# Reading a minibinder's interface with CutA

The starting design is a 94-residue helical minibinder that rests its second and third helices against the divalent-cation tolerance protein CutA from Pseudomonadota.

Target sequence: MSSYSIIYTTLDEKDEAKKLAKHLVENKFAACVNMHKKVTSFYMWEGELKEEKEIVLLVKTRTDMVEKVMFEIKHHHPYDIPALYSFSIDKGDTQYLSWVDQQLI

Starting binder sequence: GREEWAEEIERRIREGGERLLRDAEEQGFDERALRVIRRAVEAVNRRTRDEVEEYADLSPEEALEALREEARSMVEQYLRFNGFPGTSWVGEFF

Computed backbone of the complex, before any changes:
Amino acid sequence: MSSYSIIYTTLDEKDEAKKLAKHLVENKFAACVNMHKKVTSFYMWEGELKEEKEIVLLVKTRTDMVEKVMFEIKHHHPYDIPALYSFSIDKGDTQYLSWVDQQLI
Amino acid sequence: GREEWAEEIERRIREGGERLLRDAEEQGFDERALRVIRRAVEAVNRRTRDEVEEYADLSPEEALEALREEARSMVEQYLRFNGFPGTSWVGEFF
Repeated sequence: MSSYSIIYTTLDEKDEAKKLAKHLVENKFAACVNMHKKVTSFYMWEGELKEEKEIVLLVKTRTDMVEKVMFEIKHHHPYDIPALYSFSIDKGDTQYLSWVDQQLI
Repeated sequence: GREEWAEEIERRIREGGERLLRDAEEQGFDERALRVIRRAVEAVNRRTRDEVEEYADLSPEEALEALREEARSMVEQYLRFNGFPGTSWVGEFF
């Protein structure tokens, strides 16, 4: 199990997603953020099946920064109740993960 | 440049958002709800501007209705995920 993690969150609108991603990278909360547009999400809401367009952000950071980064994401997120959780990176390319560490606080 | 039909669709969607926000203010919604609605309306306007030409293969009326549906969906999602239930009333403005 490596000391690195990916944080997952979703947004609806491209410019809000870009703004959050740039904020995280520029302030060294994340080494990299992938933005995946045109994601379709299916979920039940108040008894109805919803089919909605979303944007996924995948945030690459150190595991020991996850709580701080999640707080930062939630503070800047357009939703009070965002989809927001993390995955531990079990194995990764050593040189890539070394680069990730170098980009962080 | 931008085509005249695209500009007209953008205007119609923008005016719907303005009506929504004005109605929410007149109904006495609290400041937190108004902030969410304002942010949602701004997001709608940006997405419409970015995507309107993707609907160029439809008639202008069909494109407008598709983009109205997108606007309703986005505002409802903004409200939904900020803890405001019962959002279908919002769709009446688009």

Helix 2 faces the target's acidic Glu13, Asp15 and Glu16. Helix 3 reaches from the target's Asp12 to the strands bearing Tyr43, Trp45 and Glu52, and to the loop from Pro78 to Ile81.

All structures and binding outcomes here come from computation, and none has been checked by measurement. Each step changes the reference, meaning the best binder so far.

## Step 1

Binder Asp50 forms a salt bridge with target Lys14, Met74 packs against target Asp12 and Glu13, and Trp89 makes no steady contact. What does D50R/M74K/W89F do?

It comes out far behind in the prediction and is dropped. The binder cannot be placed on the target with confidence, so there are no contacts to explain the loss.

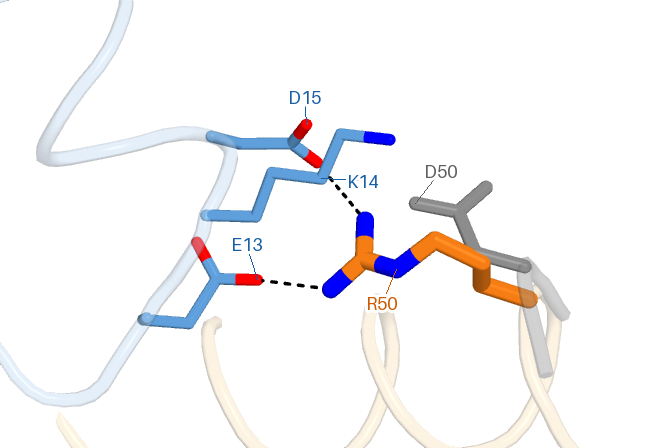
D50R is shown with target Glu13, Lys14 and Asp15, with the old side chain gray, the new one orange and target residues blue. Only one of the repeated predictions is pictured each time, with dashes for its possible hydrogen bonds; some don't hold up in repeat predictions, and the text doesn't count them.

## Step 2

Binder Arg80 touches target Tyr43, Trp45 and Lys50 and pairs with Glu52. How does R80Y compare?

The prediction is about level, and the reference stays. Tyrosine keeps only the packing on target Trp45. Relief from the like charge of target Lys50 may offset the lost salt bridge.

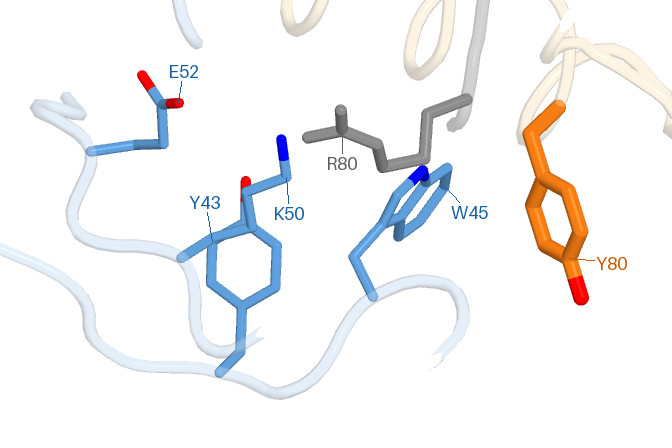
R80Y is shown with target Tyr43, Trp45, Lys50 and Glu52.

## Step 3

Binder Met74 rests on target Asp12 and Glu13, while Asn82 hydrogen-bonds to the backbone of target Pro78 and Asp80. What follows from M74K/N82S?

The predicted effect is strongly negative, with no reliable pose, and the pair is discarded. M74K is shared with step 1, which casts suspicion on burying a charge there without isolating it.

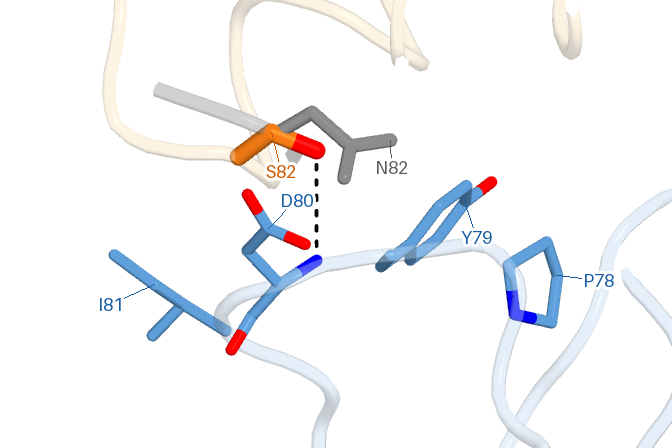
N82S is shown with target Pro78, Tyr79, Asp80 and Ile81.

## Step 4

Binder Ser73, Gln77 and Gly86 hydrogen-bond to target Glu52, Asp12 and Glu46, respectively. Where does S73N/Q77R/G86S land?

It roughly ties the reference by the score and is not kept. Arg77 forms salt bridges with target Asp12 and Glu52, but Asn73 and Ser86 make no steady contact. The gains and losses may cancel.

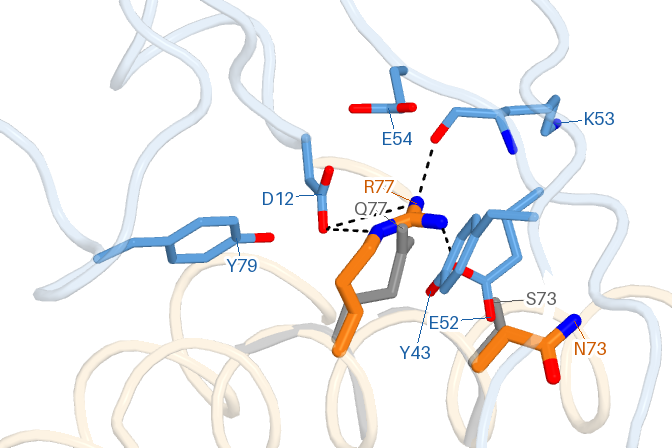
Q77R/S73N is shown with target Asp12, Glu52, Lys53 and nearby residues.

## Step 5

Binder Asp50 pairs with target Lys14 but also lies near the like charges of Glu13 and Asp15. What is the effect of D50S?

The prediction hardly moves, so Asp50 stays. Serine only grazes target Lys14. It gives up attraction and repulsion together, which probably leaves the balance much as it was.

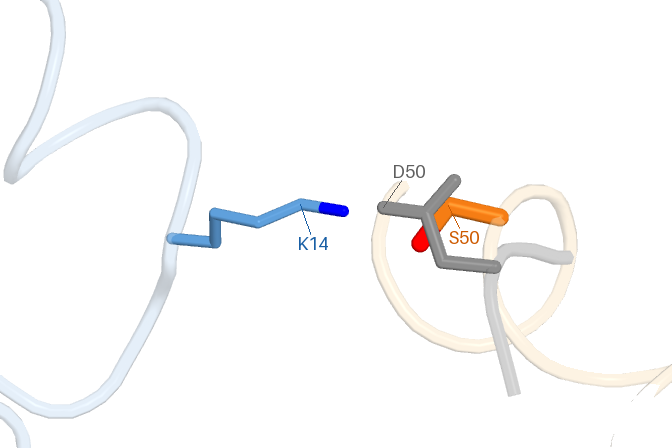
D50S is shown with target Lys14.

## Step 6

Binder Met74 contacts target Asp12 and Glu13, and Arg80 spans target Tyr43, Trp45, Lys50 and Glu52. How does M74E/R80K fare?

It is far inferior by the score, lacks a dependable pose and is rejected. Glutamate would face two target acids and may be repelled, though R80K could contribute too.

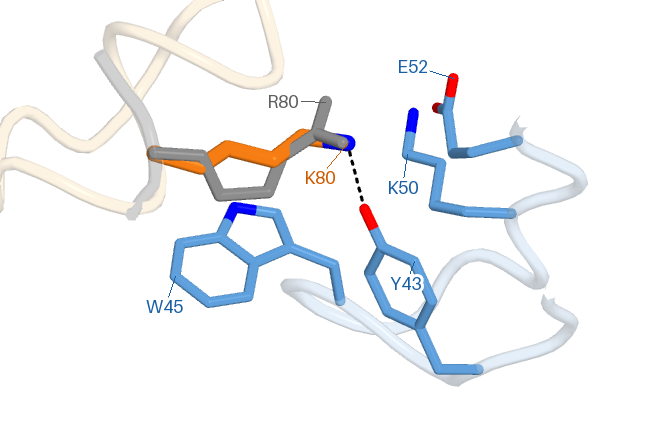
R80K is shown with target Tyr43, Trp45, Lys50 and Glu52.

## Step 7

Binder Tyr78 hydrogen-bonds to target Glu16 and packs against Pro78 and Tyr79. What happens with Y78R?

It comes out far ahead in the prediction and becomes the reference. Arg78 still packs on target Pro78 and Tyr79, and now forms salt bridges with both Asp12 and Glu16. Its long side chain and broad, charged tip seem to suit a site that mixes rings with acids.

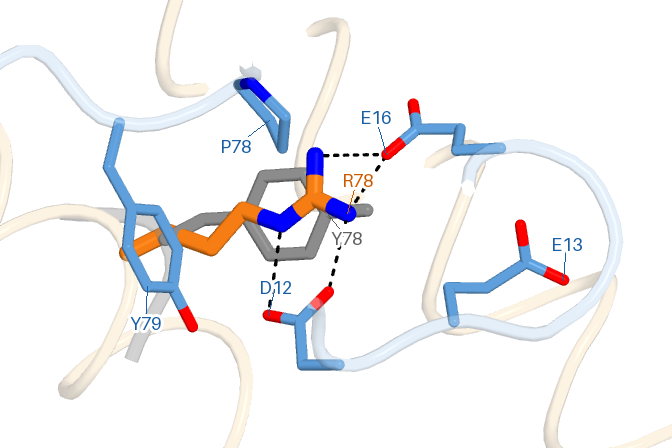
Y78R is shown with target Asp12, Glu13, Glu16, Pro78 and Tyr79.

## Step 8

Binder Asp30 has no steady contact, Gln77 now touches target Tyr43, Tyr79 and Glu52, and Arg80 also contacts target Tyr43 and Glu52, along with Trp45 and Lys50. What does D30S/Q77K/R80Y bring?

The predicted effect is positive, and all three changes are carried forward. Lys77 packs on target Tyr43 and Trp45 and pairs with Glu52. Binder Tyr80 lies against target Trp45, while Ser30 makes no steady contact. Lysine may take over the old arginine's role, but no single change can be credited.

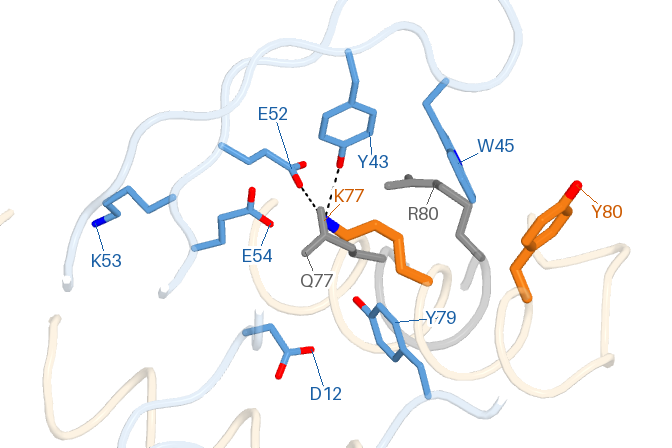
Q77K/R80Y is shown with target Tyr43, Trp45, Glu52, Tyr79 and nearby residues.

## Step 9

Binder Arg46 forms salt bridges with target Glu13, Asp15 and Glu16. Binder Tyr80 and Phe81 both pack on target Trp45, and Phe81 also on Tyr79. How does R46K/Y80V/F81H perform?

It falls far behind in the prediction and is set aside. Lys46 loses the salt bridges and His81 loses target Trp45, which Val80 still touches. Either loss could be costly.

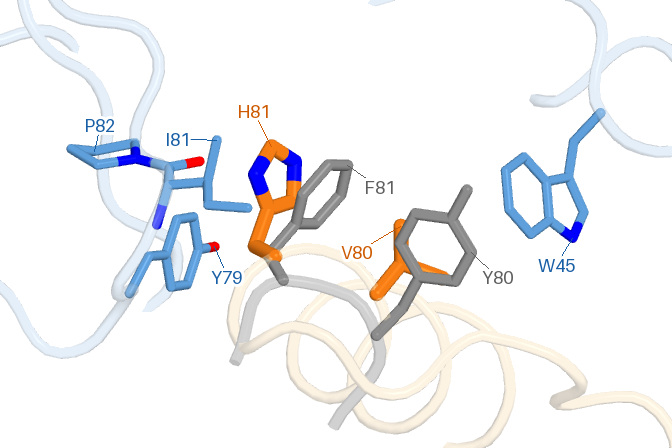
F81H/Y80V is shown with target Trp45, Tyr79, Ile81 and Pro82.

## Step 10

Binder Asp50 pairs with target Lys14, Ser73 hydrogen-bonds to target Glu52, and Asn82 to the backbone of target Pro78 and Asp80. What comes of D50S/S73Y/N82M?

The score marks it as much inferior, and the reference holds. Tyr73 gains contacts with target Trp45 and Lys50, while Met82 packs on the target loop without asparagine's hydrogen bonds. D50S was neutral earlier, so the cost probably lies in the other two changes.

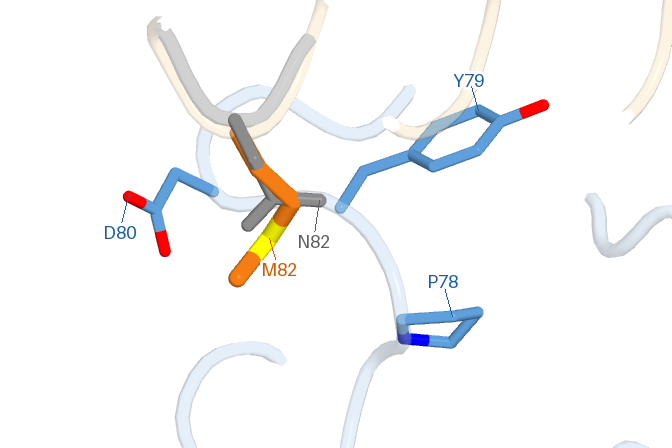
N82M is shown with target Pro78, Tyr79 and Asp80.

## Step 11

Binder Val41 has no steady target contact, and Glu70 forms a salt bridge with target Lys53. What is the result of V41L/E70Q?

The pair is superior by the score and becomes the reference. Neither new residue touches the target steadily, and binder Lys77 loses its salt bridge to target Glu52. The contacts do not explain the gain.

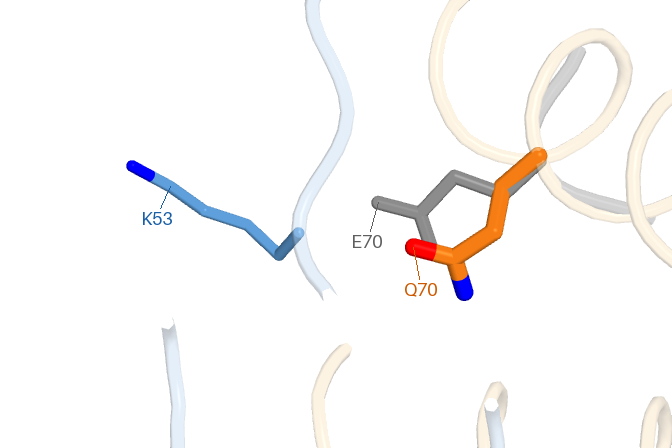
E70Q is shown with target Lys53.

## Step 12

Binder Phe81 packs on target Trp45 and Tyr79, and its backbone hydrogen-bonds to that of target Asp80 and Ile81. What does F81V do?

Its predicted effect is large and negative, so phenylalanine stays. Valine preserves the backbone bonds and the contact with target Tyr79 but no longer reaches Trp45. A large aromatic ring appears to be needed to span the two.

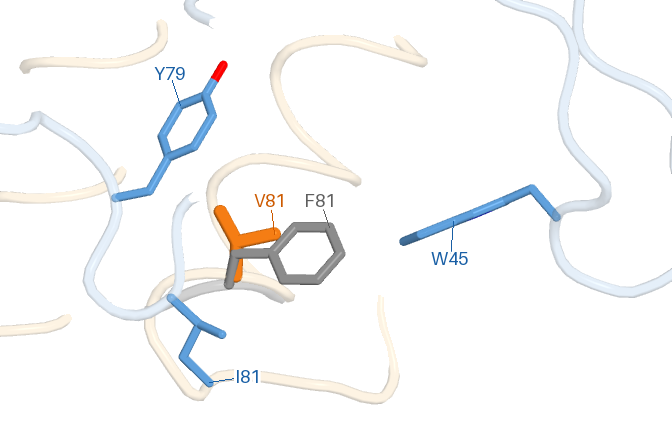
F81V is shown with target Trp45, Tyr79 and Ile81.

## Step 13

Binder Ser73 hydrogen-bonds to target Glu52, and Arg78 pairs with target Asp12 and Glu16. How does S73K/R78M compare?

It comes out far behind in the prediction and is dropped. Lys73 gains a salt bridge with target Glu52, while Met78 retains the packing on target Pro78 and Tyr79 but cannot pair with the acids. That loss is the likelier cause, although it is not isolated here.

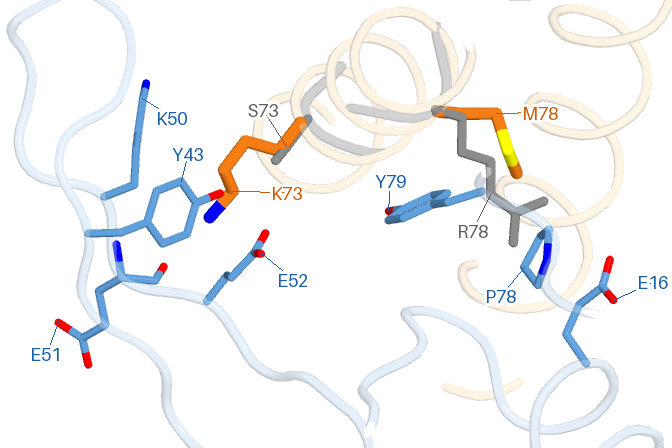
R78M/S73K is shown with target Glu16, Glu52, Pro78, Tyr79 and nearby residues.

## Step 14

Binder Arg78 combines its salt bridges to target Asp12 and Glu16 with packing on Pro78 and Tyr79. What happens with R78K?

Lysine is far inferior by the score, and arginine remains. The salt bridges survive, but the packing on target Pro78 goes, and binder Arg39 loses its contacts too. Charge alone seems insufficient, and arginine's flat guanidinium group probably supplies the fit as well.

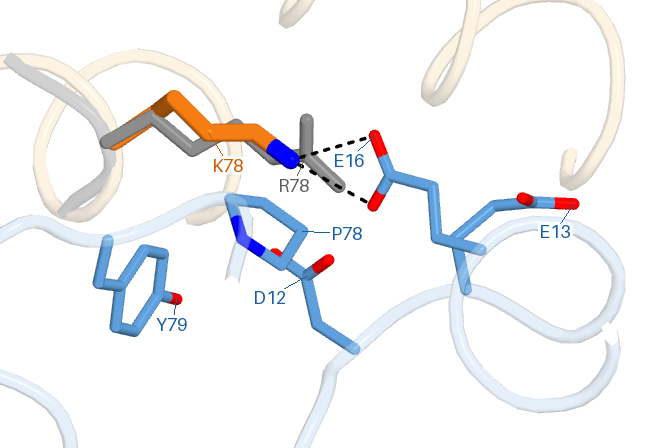
R78K is shown with target Asp12, Glu13, Glu16, Pro78 and Tyr79.

## Step 15

Binder Arg39 pairs with target Glu16, hydrogen-bonds to the backbone of His76 and packs on Pro78. Where does R39S land?

The predicted effect is negligible, and the reference is unchanged. Serine only brushes target Glu16. Arg39's contacts may add little because binder Arg46 and Arg78 already engage that acid.

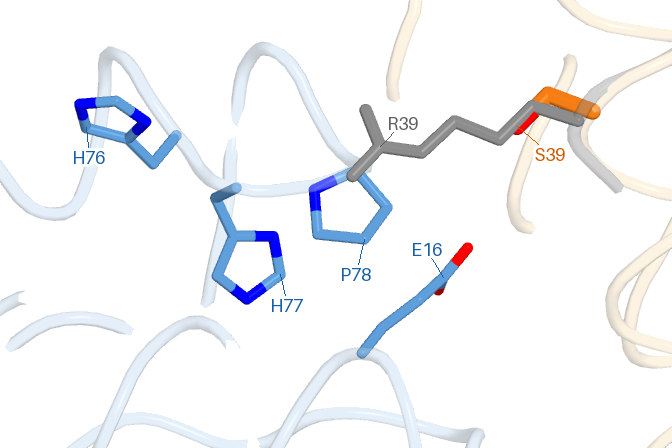
R39S is shown with target Glu16, His76, His77 and Pro78.

## Step 16

Binder Asn45 makes no steady contact, while Phe81 sits against target Trp45 and Tyr79. What follows from N45E/F81R?

The prediction puts it far behind, and neither change is kept. Binder Glu45 stays clear of the target. Arg81 keeps the backbone bonds and packs on target Tyr79 and Ile81 but misses Trp45. Histidine and valine missed it too, which suggests that this contact matters.

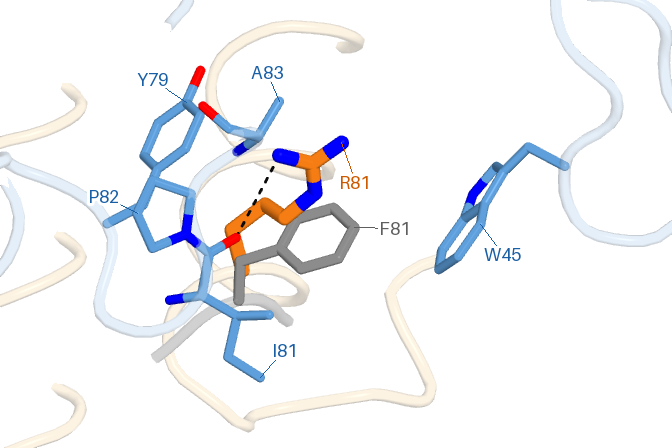
F81R is shown with target Trp45, Tyr79, Ile81, Pro82 and Ala83.

## Step 17

Binder Arg39 contacts target Glu16, His76 and Pro78, Ala43 packs on target Glu13, and Asp50 pairs with target Lys14. How does R39L/A43L/D50S fare?

The predicted effect is strongly negative, no trustworthy pose emerges, and the set is rejected. Serine was tolerated at binder positions 39 and 50 separately, so crowding by Leu43 is a plausible but untested cause.

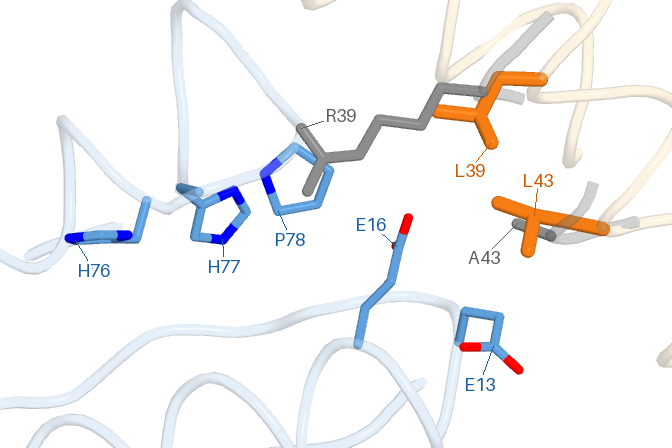
R39L/A43L is shown with target Glu13, Glu16, His76, His77 and Pro78.

## Step 18

Binder Arg39 forms a salt bridge with target Glu16, and Glu69 forms one with target Lys50 while lying near the like-charged Glu52. What does R39Y/E69Q bring?

It is about even by the score and is not adopted. Neither new residue makes steady contact, which suggests that both salt bridges are dispensable.

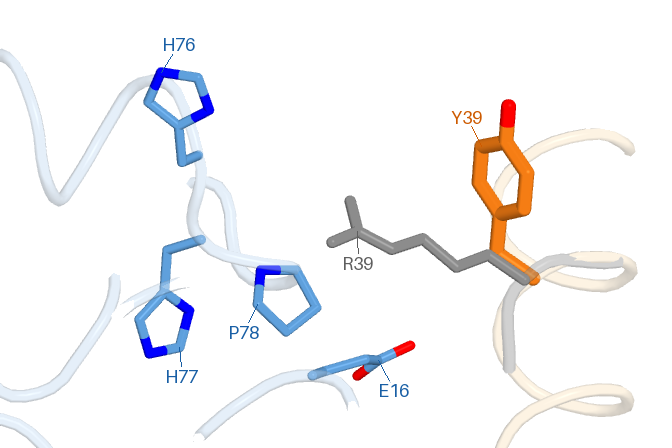
R39Y is shown with target Glu16, His76, His77 and Pro78.

## Step 19

Binder Ala43 touches target Glu13, Met74 touches target Asp12, and Arg78 pairs with target Asp12 and Glu16. What is the effect of A43D/M74L/R78N?

It comes out far behind in the prediction and is discarded. Asp43 brings a negative charge close to target Glu13 and Glu16. Leu74 still packs on target Asp12, but Asn78 trades its salt bridges for a hydrogen bond and loses target Pro78. Repulsion and the missing arginine probably both contribute.

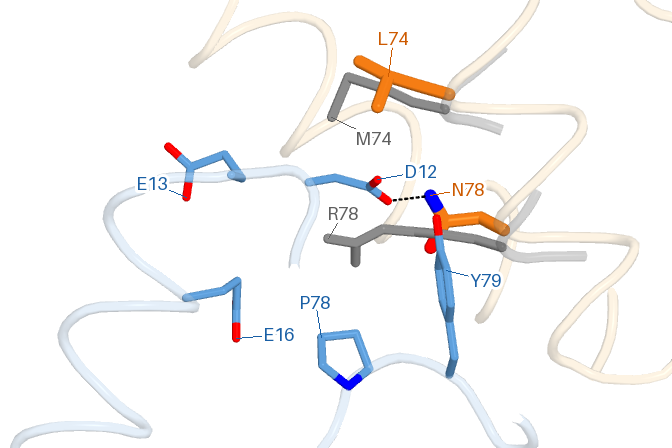
R78N/M74L is shown with target Asp12, Glu13, Glu16, Pro78 and Tyr79.

## The final design

The best design is the reference from step 11, carrying D30S/V41L/E70Q/Q77K/Y78R/R80Y. It comes out far ahead of the start in the prediction, and its interface is modelled with confidence.

Final binder sequence: GREEWAEEIERRIREGGERLLRDAEEQGFSERALRVIRRALEAVNRRTRDEVEEYADLSPEEALEALREQARSMVEKRLYFNGFPGTSWVGEFF

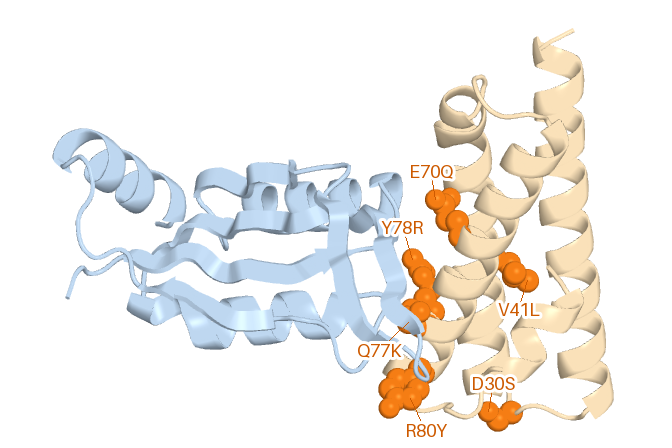
The final complex is shown with the target pale blue, the binder pale orange and the side chains that differ from the start as orange spheres.

## What this target wants

The predictions most clearly favor two residues on binder helix 3. Position 78 needs arginine, which pairs with target Asp12 and Glu16 while packing on Pro78 and Tyr79. Position 81 favors phenylalanine, whose ring spans target Trp45 and Tyr79.

Support for the other positions is less direct, since it comes from combined changes. On the binder, the predictions favor Lys77 and Tyr80 against the target's aromatic strand residues, Arg46 facing the acidic patch, and Asn82 bonding to the loop backbone. They also lean toward a small residue at 43 and an uncharged one at 74. Binder positions 39, 50 and 69 appear more forgiving.

The changes to avoid, by these predictions, are replacing binder Arg78, even with lysine, and giving up Phe81's reach to target Trp45. Added acids facing the target's acidic patch also look risky, and an extra salt bridge alone is no promise of stronger predicted binding.